Student: The surface this antibody covers on programmed cell death protein 5, from Babesia, is mostly helix, with an oily middle, charged and polar edges, and a loop to one side. These are the starting sequences, with heavy and light chains each numbered straight through.
Target: MDGMDFNAAAQNAQATAQNKQEEEAKRESLMEARRMTLRTLLTVEAQERLNRIAIVKPDKALKIENYLLQTVFAAGRRNKMDDSELKHLIEVMSGGNTSTISNIKVCCIIR
Starting antibody: VH: EVQLVESGGGLVQPGGSLRLSCAASGFNVLYYEIHWVRQAPGKGLEWVASINPLALSKSYADSVKGRFTISADTSKNTAYLQMNSLRAEDTAVYYCARQTRDGFLYWGQGTLVTVSS VL: DIQMTQSPSSLSASVGDRVTITCRASQSIGTNLAWYQQKPGKAPKLLIYSASKLQSGVPSRFSGSRSGTDFTLTISSLQPEDFATYYCQQSLTSVRTFGQGTKVEIK

Here is the predicted structure of the unmutated complex.
């Protein structure tokens, strides 16, 4: 009985290692897709502002990035968000009712 | 051509579990918000959950929080709805849909979940 | 959550009639509202998005309008294929909310 499980145990250990490699690859691919998409959404100056925030307050930068990325399915967006627009968004997210703002799509805040 | 195909519905006892799948083709689920919407027999539409993989965002209706988990596997281009602690009230046809602009333009055919003793 | 109150719950009308269905949001949602048509045994079909914008391929007899938190779907001249149930849905928040539906029956 137990001798028949040796191959199953070895196969389970190998499958677990392959799953970890696959999850790491998916995570790296996700982070690259996020970075590339953010570059299409922000001007260079806006991206630099966000990068500076990420150094000091990484959790805040992550919230801003996730908020921006929720607009990726808006097919009509053609212009990048400039630095003044990003600054305005950050002020709204910081100074207002954060529970209401966190539930509202980015397009609805800026407009 | 954009298509969504649900699967994994069936009959389950109260307290049981099911995992629904939403297989997508014609687009990459990584870049789109996928929603689950259910409809009990003879009743209206009820929104259940959403995932935006790129934005690291998930949302749930209060009626399913703590029991249902939405996820996506980008390598399989598939979203999932793990349903635990199922109740009779969860009996419905479950649709997956893709957000397009301000609406759900693309829907699957639905999969029936029946929770009955 | 934002409640969407839809009225009437059902109506009967003749071919050629002007049909009006209303939906009220419990708070301001701007133009973040969609209208769907659903026929028995089928998935819902998007008719109107952003309160008033007609989805491609939808007949021009369908229109949407907004006054504050009140939203209206109008069918200018009802056709036999318009027998269906209609739903509004707010899209302002991540948690979406549907109206209860309006069943349109053709006399």
């Amino acid at each position: 009985m137990d001798g028949m499980d040796f191959n199953a145990a070895a196969q389970n250990a190998q499958a677990t290692a392959q799953n970890k490699q696959e999850e790491e690859a998916k995570r790296e691919s996700l982070m690259e897709a996020r970075r590339m998409t953010l570059r299409t959404l922000l001007t260079v100056e806006a991206q630099e502002r966000l990068n500076r925030i990420a150094i000091v307050k990484p959790d805040k930068a992550l919230k801003i990035e996730n908020y921006l990325l929720q607009t990726v399915f808006a097919a009509g967006r053609r212009n990048k968000m400039d630095d003044s627009e990003l600054k305005h968004l950050i002020e709204v997210m910081s100074g207002g009712n954060t529970s209401t703002i966190s539930n509202i799509k980015v397009c609805c805040i800026i407009r | 051509e954009v298509q969504l195909v649900e699967s994994g519905g069936g009959l389950v006892q109260p307290g049981g579990s099911l995992r629904l799948s939403c297989a997508a083709s014609g687009f990459n689920v990584l870049y789109y918000e996928i929603h689950w919407v259910r409809q009990a027999p003879g009743k209206g539409l009820e929104w259940v959950a959403s995932i935006n993989p790129l934005a690291l965002s998930k949302s749930y209706a209060d009626s399913v929080k703590g029991r249902f988990t939405i996820s996506a596997d980008t390598s399989k281009n598939t979203a999932y709805l793990q349903m635990n602690s199922l109740r009779a009230e969860d009996t419905a046809v479950y649709y997956c849909a893709r957000q397009t602009r301000d609406g759900f333009l693309y829907w699957g055919q639905g999969t029936l979940v029946t929770v009955s003793s | 959550d934002i409640q969407m109150t839809q009225s009437p719950s059902s109506l009967s009308a003749s071919v050629g009639d002007r049909v009006t269905i209303t939906c009220r949001a419990s708070q301001s949602i701007g133009t973040n509202l969609a209208w769907y048509q659903q026929k028995p045994g089928k998935a819902p079909k998007l008719l109107i998005y952003s309160a008033s914008k007609l989805q491609s391929g939808v007949p021009s007899r369908f229109s949407g309008s907004r006054s504050g938190t009140d939203f209206t779907l109008t069918i200018s001249s009802l056709q036999p294929e318009d027998f269906a149930t209609y739903y509004c849905q707010q899209s302002l928040t991540s948690v979406r909310t549907f109206g209860q539906g309006t069943k349109v029956e053709i006399k």
What holds the two together at the outset?

Tutor: Everything here, from the structures to the verdicts on binding, is computed; no experiment stands behind it. In the model, the heavy chain covers the helices. Its Leu54, in CDR-H2, packs on target Ala33, Arg34, Thr37 and Leu69, while its backbone hydrogen-bonds to Arg34. Heavy Asp73 pairs with target Lys26, and heavy Asp102 with target Lys105. The light chain's CDR-L3 lies along target Asn103, Lys105 and Cys108.

Student: Take a mutant with three changes: heavy A55D, light T31N and light L92F. What happens?

Tutor: The modelled interaction gets much weaker, so the working design stays as it was. Heavy Ala55, in CDR-H2, packs on target Asn66, Leu69 and Gln70, and its backbone hydrogen-bonds to Asn66. Light Thr31 only grazes Arg111, and light Leu92 packs on Cys108. The mutant has no reliably placed interface, so its new contacts can't be read. A charged aspartate may suit the snug spot beside Leu69 poorly, but the three changes can't be separated.

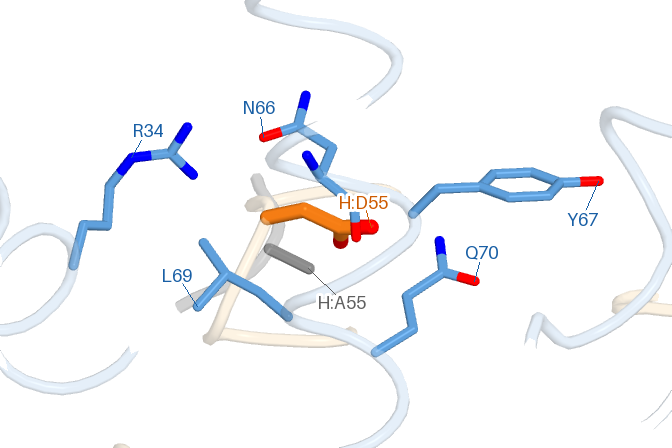
Heavy A55D laid onto the earlier design's pose, near target Arg34, Asn66, Leu69 and Gln70, with the old side chain gray, the new one orange and the target's residues blue. Only one of the repeated predictions is pictured each time, with dashes for its possible hydrogen bonds; the text goes by what most predictions agree on, which may be fewer bonds.

Student: Next, heavy L54F + heavy L56N + light L92P. Two of those sit in CDR-H2.

Tutor: Again the modelled interaction becomes much weaker, and nothing is carried forward. Before the changes, heavy Leu54 fills the space between Ala33, Arg34, Thr37 and Leu69, heavy Leu56 lies on Arg34, and light Leu92 covers Cys108. Afterwards the model gives no dependable placement for any of them. Phenylalanine is bulkier than leucine and asparagine is polar, so either could disturb this packing; the trio doesn't say which change matters most.

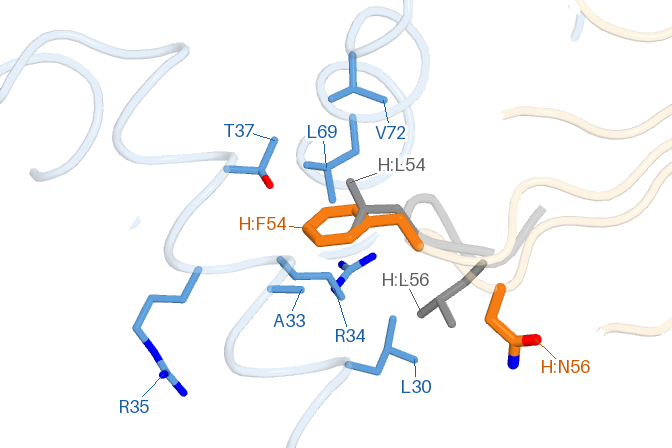
Heavy L54F and L56N laid onto the earlier design's pose, near target Ala33, Arg34, Thr37 and Leu69.

Student: What about heavy L54N alone?

Tutor: That single change makes the modelled interaction much weaker, and the working design keeps its leucine. Here the loss belongs to position 54 itself. The likely reason is polarity: asparagine is a poor replacement for an oily side chain packed against Ala33 and Leu69. The mutant's own interface is too uncertain to show where the asparagine goes.

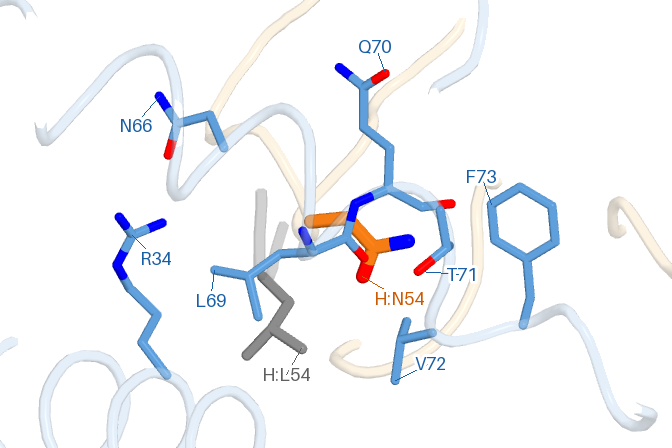
Heavy L54N laid onto the earlier design's pose, near target Arg34, Leu69 and Phe73.

Student: One residue earlier in the same loop, heavy P53V?

Tutor: The modelled interaction gets stronger, and V53 joins the working design. The contacts hardly account for it. Proline 53 brushes target Leu30, and so does the valine; meanwhile heavy Ala55 loses its packing on Asn66. Valine lacks proline's ring, which may let the loop settle differently, but that is a guess.

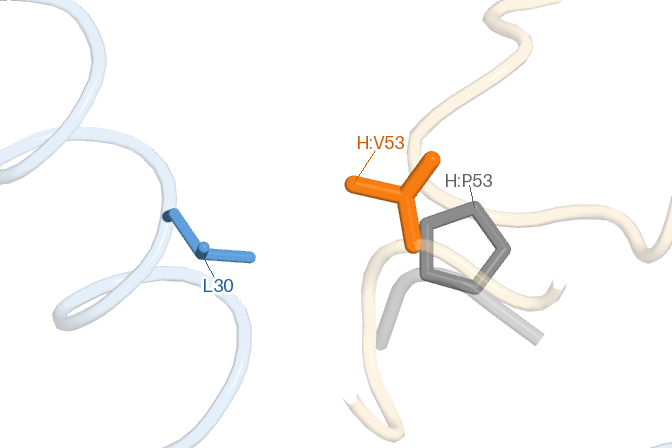
Heavy P53V beside target Leu30.

Student: With V53 in place, try heavy L56M.

Tutor: No real change: the modelled interaction stays about as strong, and Leu56 is kept. The leucine packs on target Arg34 and Asn66. Methionine holds on to Arg34, gives up Asn66, and reaches Leu30 and Leu62, while light Leu92 picks up Ile104. Both side chains are oily and similar in size, which probably explains why the exchange costs so little.

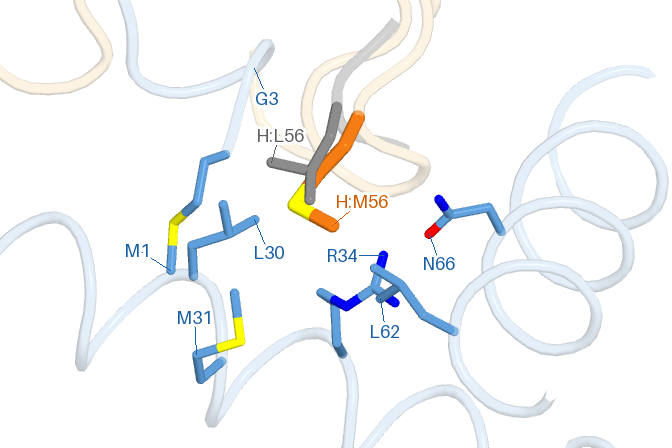
Heavy L56M near target Leu30, Arg34, Leu62 and Asn66.

Student: Now the light chain: N32F, in CDR-L1.

Tutor: The modelled interaction gets stronger, and F32 is carried forward. Yet neither asparagine nor phenylalanine makes a steady contact with the target in these models. The one listed difference is that light Arg96 now sits near target Lys105, two positive charges that should, if anything, repel. So the contacts leave this gain unexplained.

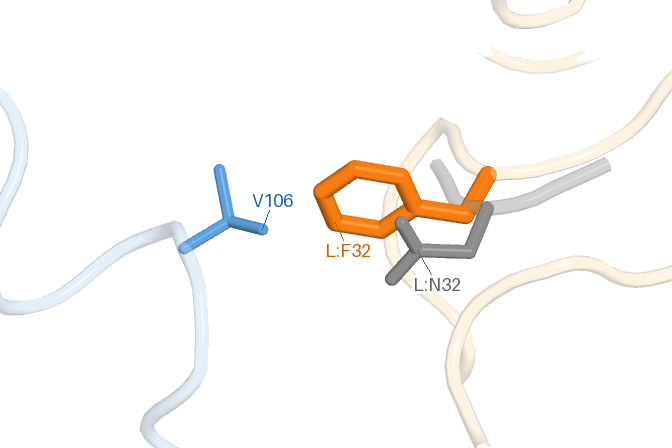
Light N32F, with target Val106 the nearest residue drawn.

Student: Heavy D102Y, in CDR-H3, swaps a negative charge for an aromatic ring. How does it fare?

Tutor: Much weaker, as modelled, so Asp102 stays. In this version of the working design Asp102 has no steady contact with the target, and Tyr102 finds none either. What goes missing is elsewhere: heavy Leu54 no longer packs on target Phe73, and light Arg96 is no longer close to Lys105. The bulkier ring may shift the loop, though the model doesn't show that directly.

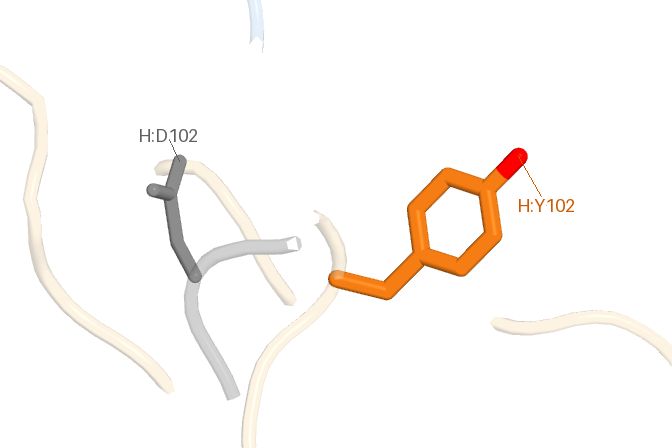
Heavy D102Y, with the old binder laid onto the new pose and no target residue close enough to draw.

Student: Back to position 54, with a milder swap: heavy L54V.

Tutor: Even so, the modelled interaction gets much weaker, and leucine remains. Leu54 now touches Ala33, Arg34, Thr37, Leu69 and Phe73. Valine keeps Ala33, Leu69, Phe73 and the backbone hydrogen bond to Arg34, but loses the packing on Arg34 and Thr37. Heavy Leu56 also lets go of Arg34 and Asn66. Valine is oily but shorter, so it probably leaves part of the space unfilled.

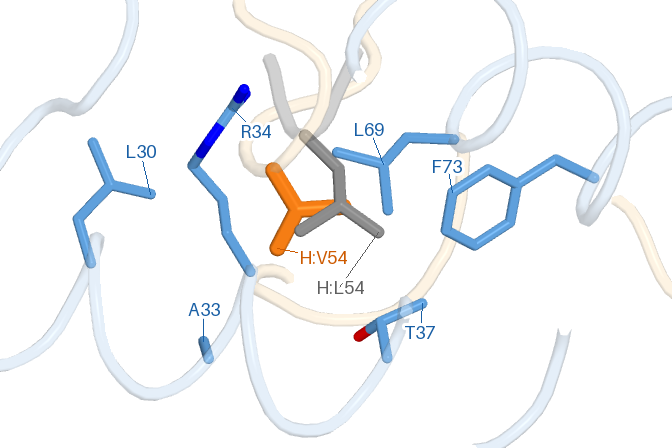
Heavy L54V among target Ala33, Arg34, Thr37, Leu69 and Phe73.

Student: Three at once: heavy Y31F in CDR-H1, with light L92Y + S94N in CDR-L3.

Tutor: This mutant's modelled interaction is stronger, and all three changes enter the working design. Heavy Tyr31 packs on target Ala33; Phe31 does too and adds Phe73. Light Leu92 merely grazes Asn103 and Lys105, whereas Tyr92 packs on Ile104 and forms a backbone-to-backbone hydrogen bond with Lys105. Light Ser94 scarcely meets Gln70, while Asn94 packs on Asn103 and bonds to it backbone to backbone. Heavy Glu33 also gains a hydrogen bond to Gln70. The added contacts fit the gain, but credit can't be divided.

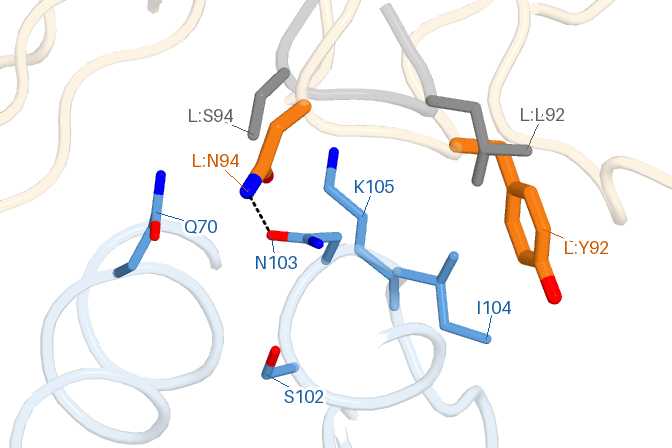
Light L92Y and S94N near target Asn103, Ile104 and Lys105.

Student: On this new background, is heavy D102Y any different?

Tutor: It is still a loss: the modelled interaction gets weaker, and Asp102 stays. This time the contact is visible. Asp102 forms a salt bridge with target Lys105, and Tyr102 has no steady contact. Tyrosine is uncharged, so it can't replace that ionic pairing, which likely accounts for at least part of the drop.

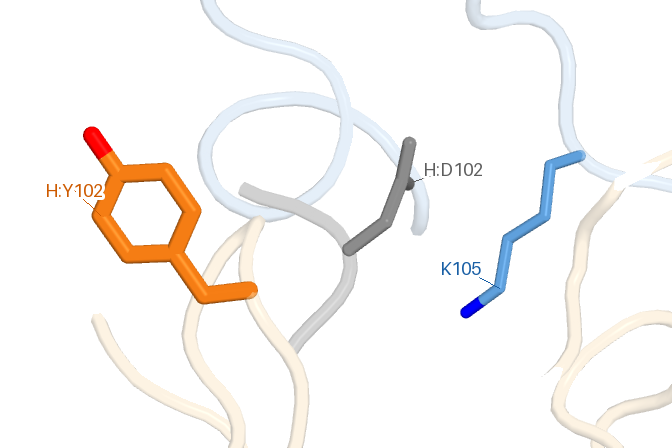
Heavy D102Y beside target Lys105.

Student: Suppose D102Y comes with two light-chain tyrosines, G30Y and S91Y.

Tutor: The modelled interaction gets much weaker, and none of the three is kept. Asp102's salt bridge with Lys105 goes again. Light Gly30, in CDR-L1, touches nothing steadily, while Tyr30 packs on target Ile104. Light Ser91 gives up its backbone hydrogen bond to Lys105, and Tyr91 just skims Asn103. One new oily contact evidently doesn't make up for the whole set of changes.

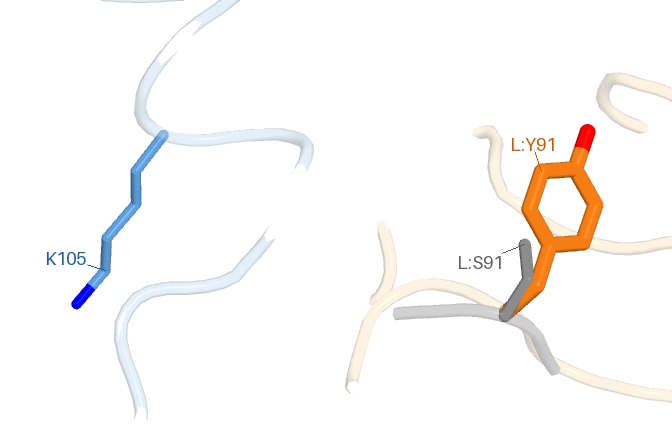
Light S91Y beside target Lys105.

Student: And light S91Y by itself?

Tutor: Alone it also makes the modelled interaction weaker, so Ser91 stays. The hydrogen bond to Lys105 comes from Ser91's backbone, which tyrosine also has, yet the bond disappears. The much larger side chain probably prevents the loop from sitting as before. Heavy Glu33 loses its hydrogen bond to Gln70 as well.

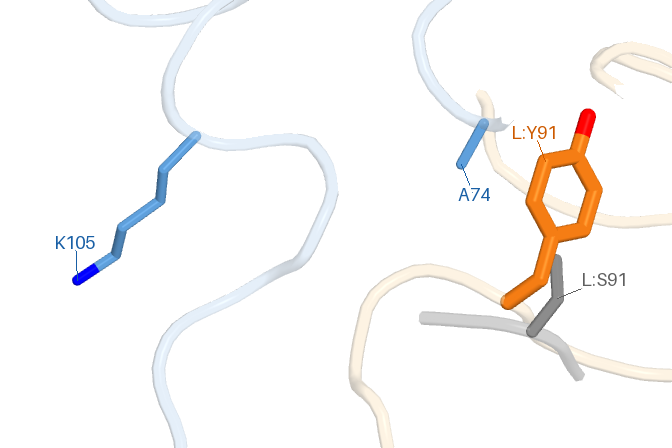
Light S91Y near target Ala74 and Lys105.

Student: Another trio: heavy L30G + heavy L56M + light Y92V.

Tutor: The modelled interaction drops a great deal, and the working design is unchanged. Heavy Leu30, in CDR-H1, lightly touches target Leu30 and Ala33; glycine, with no side chain, touches neither. Met56 trades Arg34 for Leu30, Met31 and Leu62. Val92 loses both Ile104 and the backbone bond to Lys105. Farther off, heavy Phe31 leaves Phe73, Glu33 leaves Gln70, and Asp73's salt bridge with Lys26 breaks. The damage is broad, and no single change can be blamed.

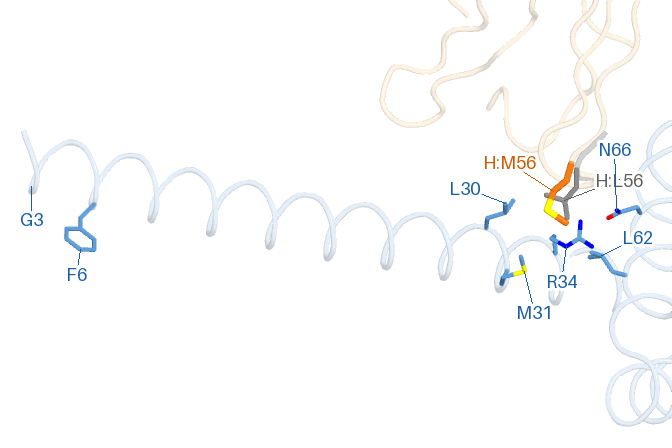
Heavy L56M near target Leu30, Met31, Arg34 and Leu62.

Student: Heavy Q99E puts a negative charge in CDR-H3, near Lys105. What does that do?

Tutor: The modelled interaction gets much weaker, and Gln99 stays. Gln99 scarcely meets Lys105, whereas Glu99 forms a salt bridge with it, as opposite charges should. Several aromatic contacts appear too, but Glu33's hydrogen bond to Gln70 and Leu54's packing on Phe73 vanish. Those losses seem too small to explain so large a fall, so the cause remains open.

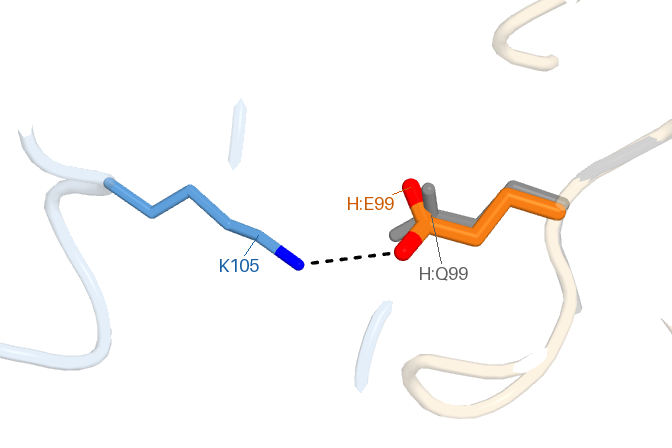
Heavy Q99E beside target Lys105.

Student: Then heavy F104L, also in CDR-H3?

Tutor: The modelled interaction holds about level, and Phe104 is retained. Neither side chain reaches the target steadily. Light Tyr92 gains packing on Lys105, without a visible benefit. Swapping one oily residue for another away from the surface appears to matter little.

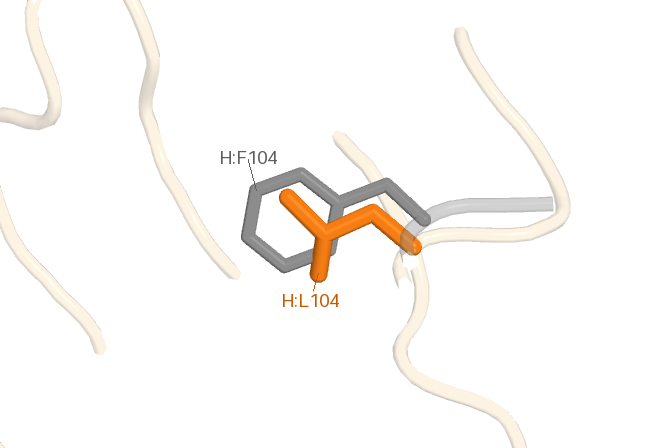
Heavy F104L, with no target residue close enough to draw.

Student: Last, heavy L54A + heavy K58I + light R96V.

Tutor: The modelled interaction gets much weaker, and all three are left out. Leu54 has its full set of contacts beforehand, Lys58 has no steady one, and Arg96 sits near the like-charged Lys105. The mutant's interface can't be placed reliably. Alanine is much smaller than leucine, which probably hurts, but the other two changes may contribute.

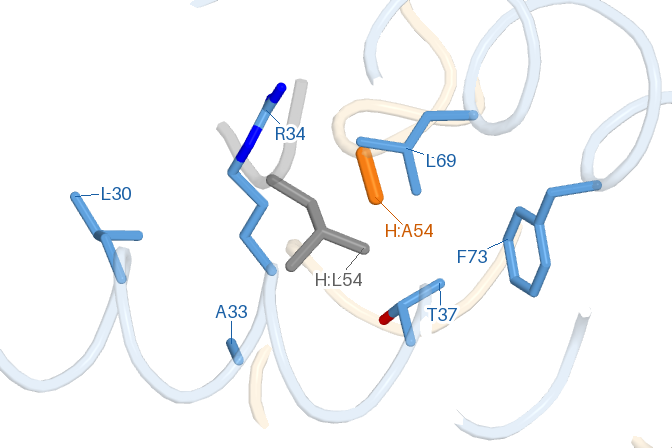
Heavy L54A near target Ala33, Arg34, Thr37, Leu69 and Phe73.

Student: So which design ends up best?

Tutor: The one carrying heavy Y31F + P53V and light N32F + L92Y + S94N. Its modelled interaction is much stronger than the starting antibody's, and its interface is confidently predicted.
Final antibody: VH: EVQLVESGGGLVQPGGSLRLSCAASGFNVLFYEIHWVRQAPGKGLEWVASINVLALSKSYADSVKGRFTISADTSKNTAYLQMNSLRAEDTAVYYCARQTRDGFLYWGQGTLVTVSS VL: DIQMTQSPSSLSASVGDRVTITCRASQSIGTFLAWYQQKPGKAPKLLIYSASKLQSGVPSRFSGSRSGTDFTLTISSLQPEDFATYYCQQSYTNVRTFGQGTKVEIK

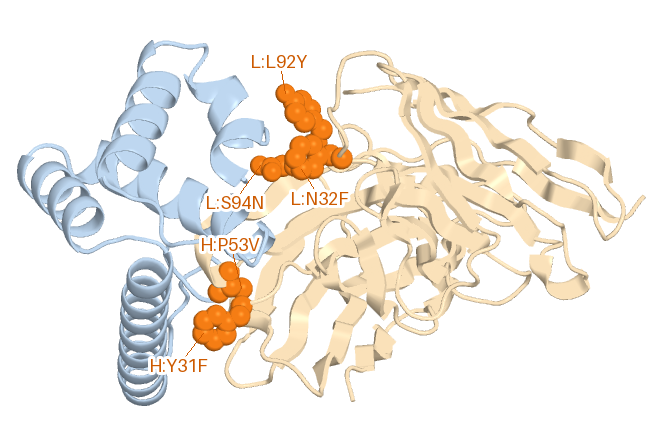
The whole final complex, with the target pale blue, the binder pale orange and the side chains that differ from the start as orange spheres.

Student: What, then, does this target want from a binder?

Tutor: The predictions favor a leucine at heavy 54, above all. Asparagine and valine each fail there alone, and phenylalanine and alanine fail in company, so the spot by Ala33, Arg34 and Leu69 seems to want an oily side chain of leucine's size. Heavy 56 is more tolerant: methionine does as well as leucine when tried alone. Heavy 55 is best left small, though aspartate was tested only alongside other changes.

Near Lys105, keep the negative charge at heavy 102, since tyrosine loses every time. More charge isn't automatically better, as Q99E shows. Keep light 91 small, because tyrosine there costs the backbone bond to Lys105. Tyrosine at light 92 and asparagine at light 94 suit the stretch from Asn103 to Lys105, and phenylalanine at heavy 31 suits Ala33 and Phe73, but those three arrived together, so their separate worth is unknown. Valine at heavy 53 and phenylalanine at light 32 are each favored alone, for reasons the contacts don't reveal.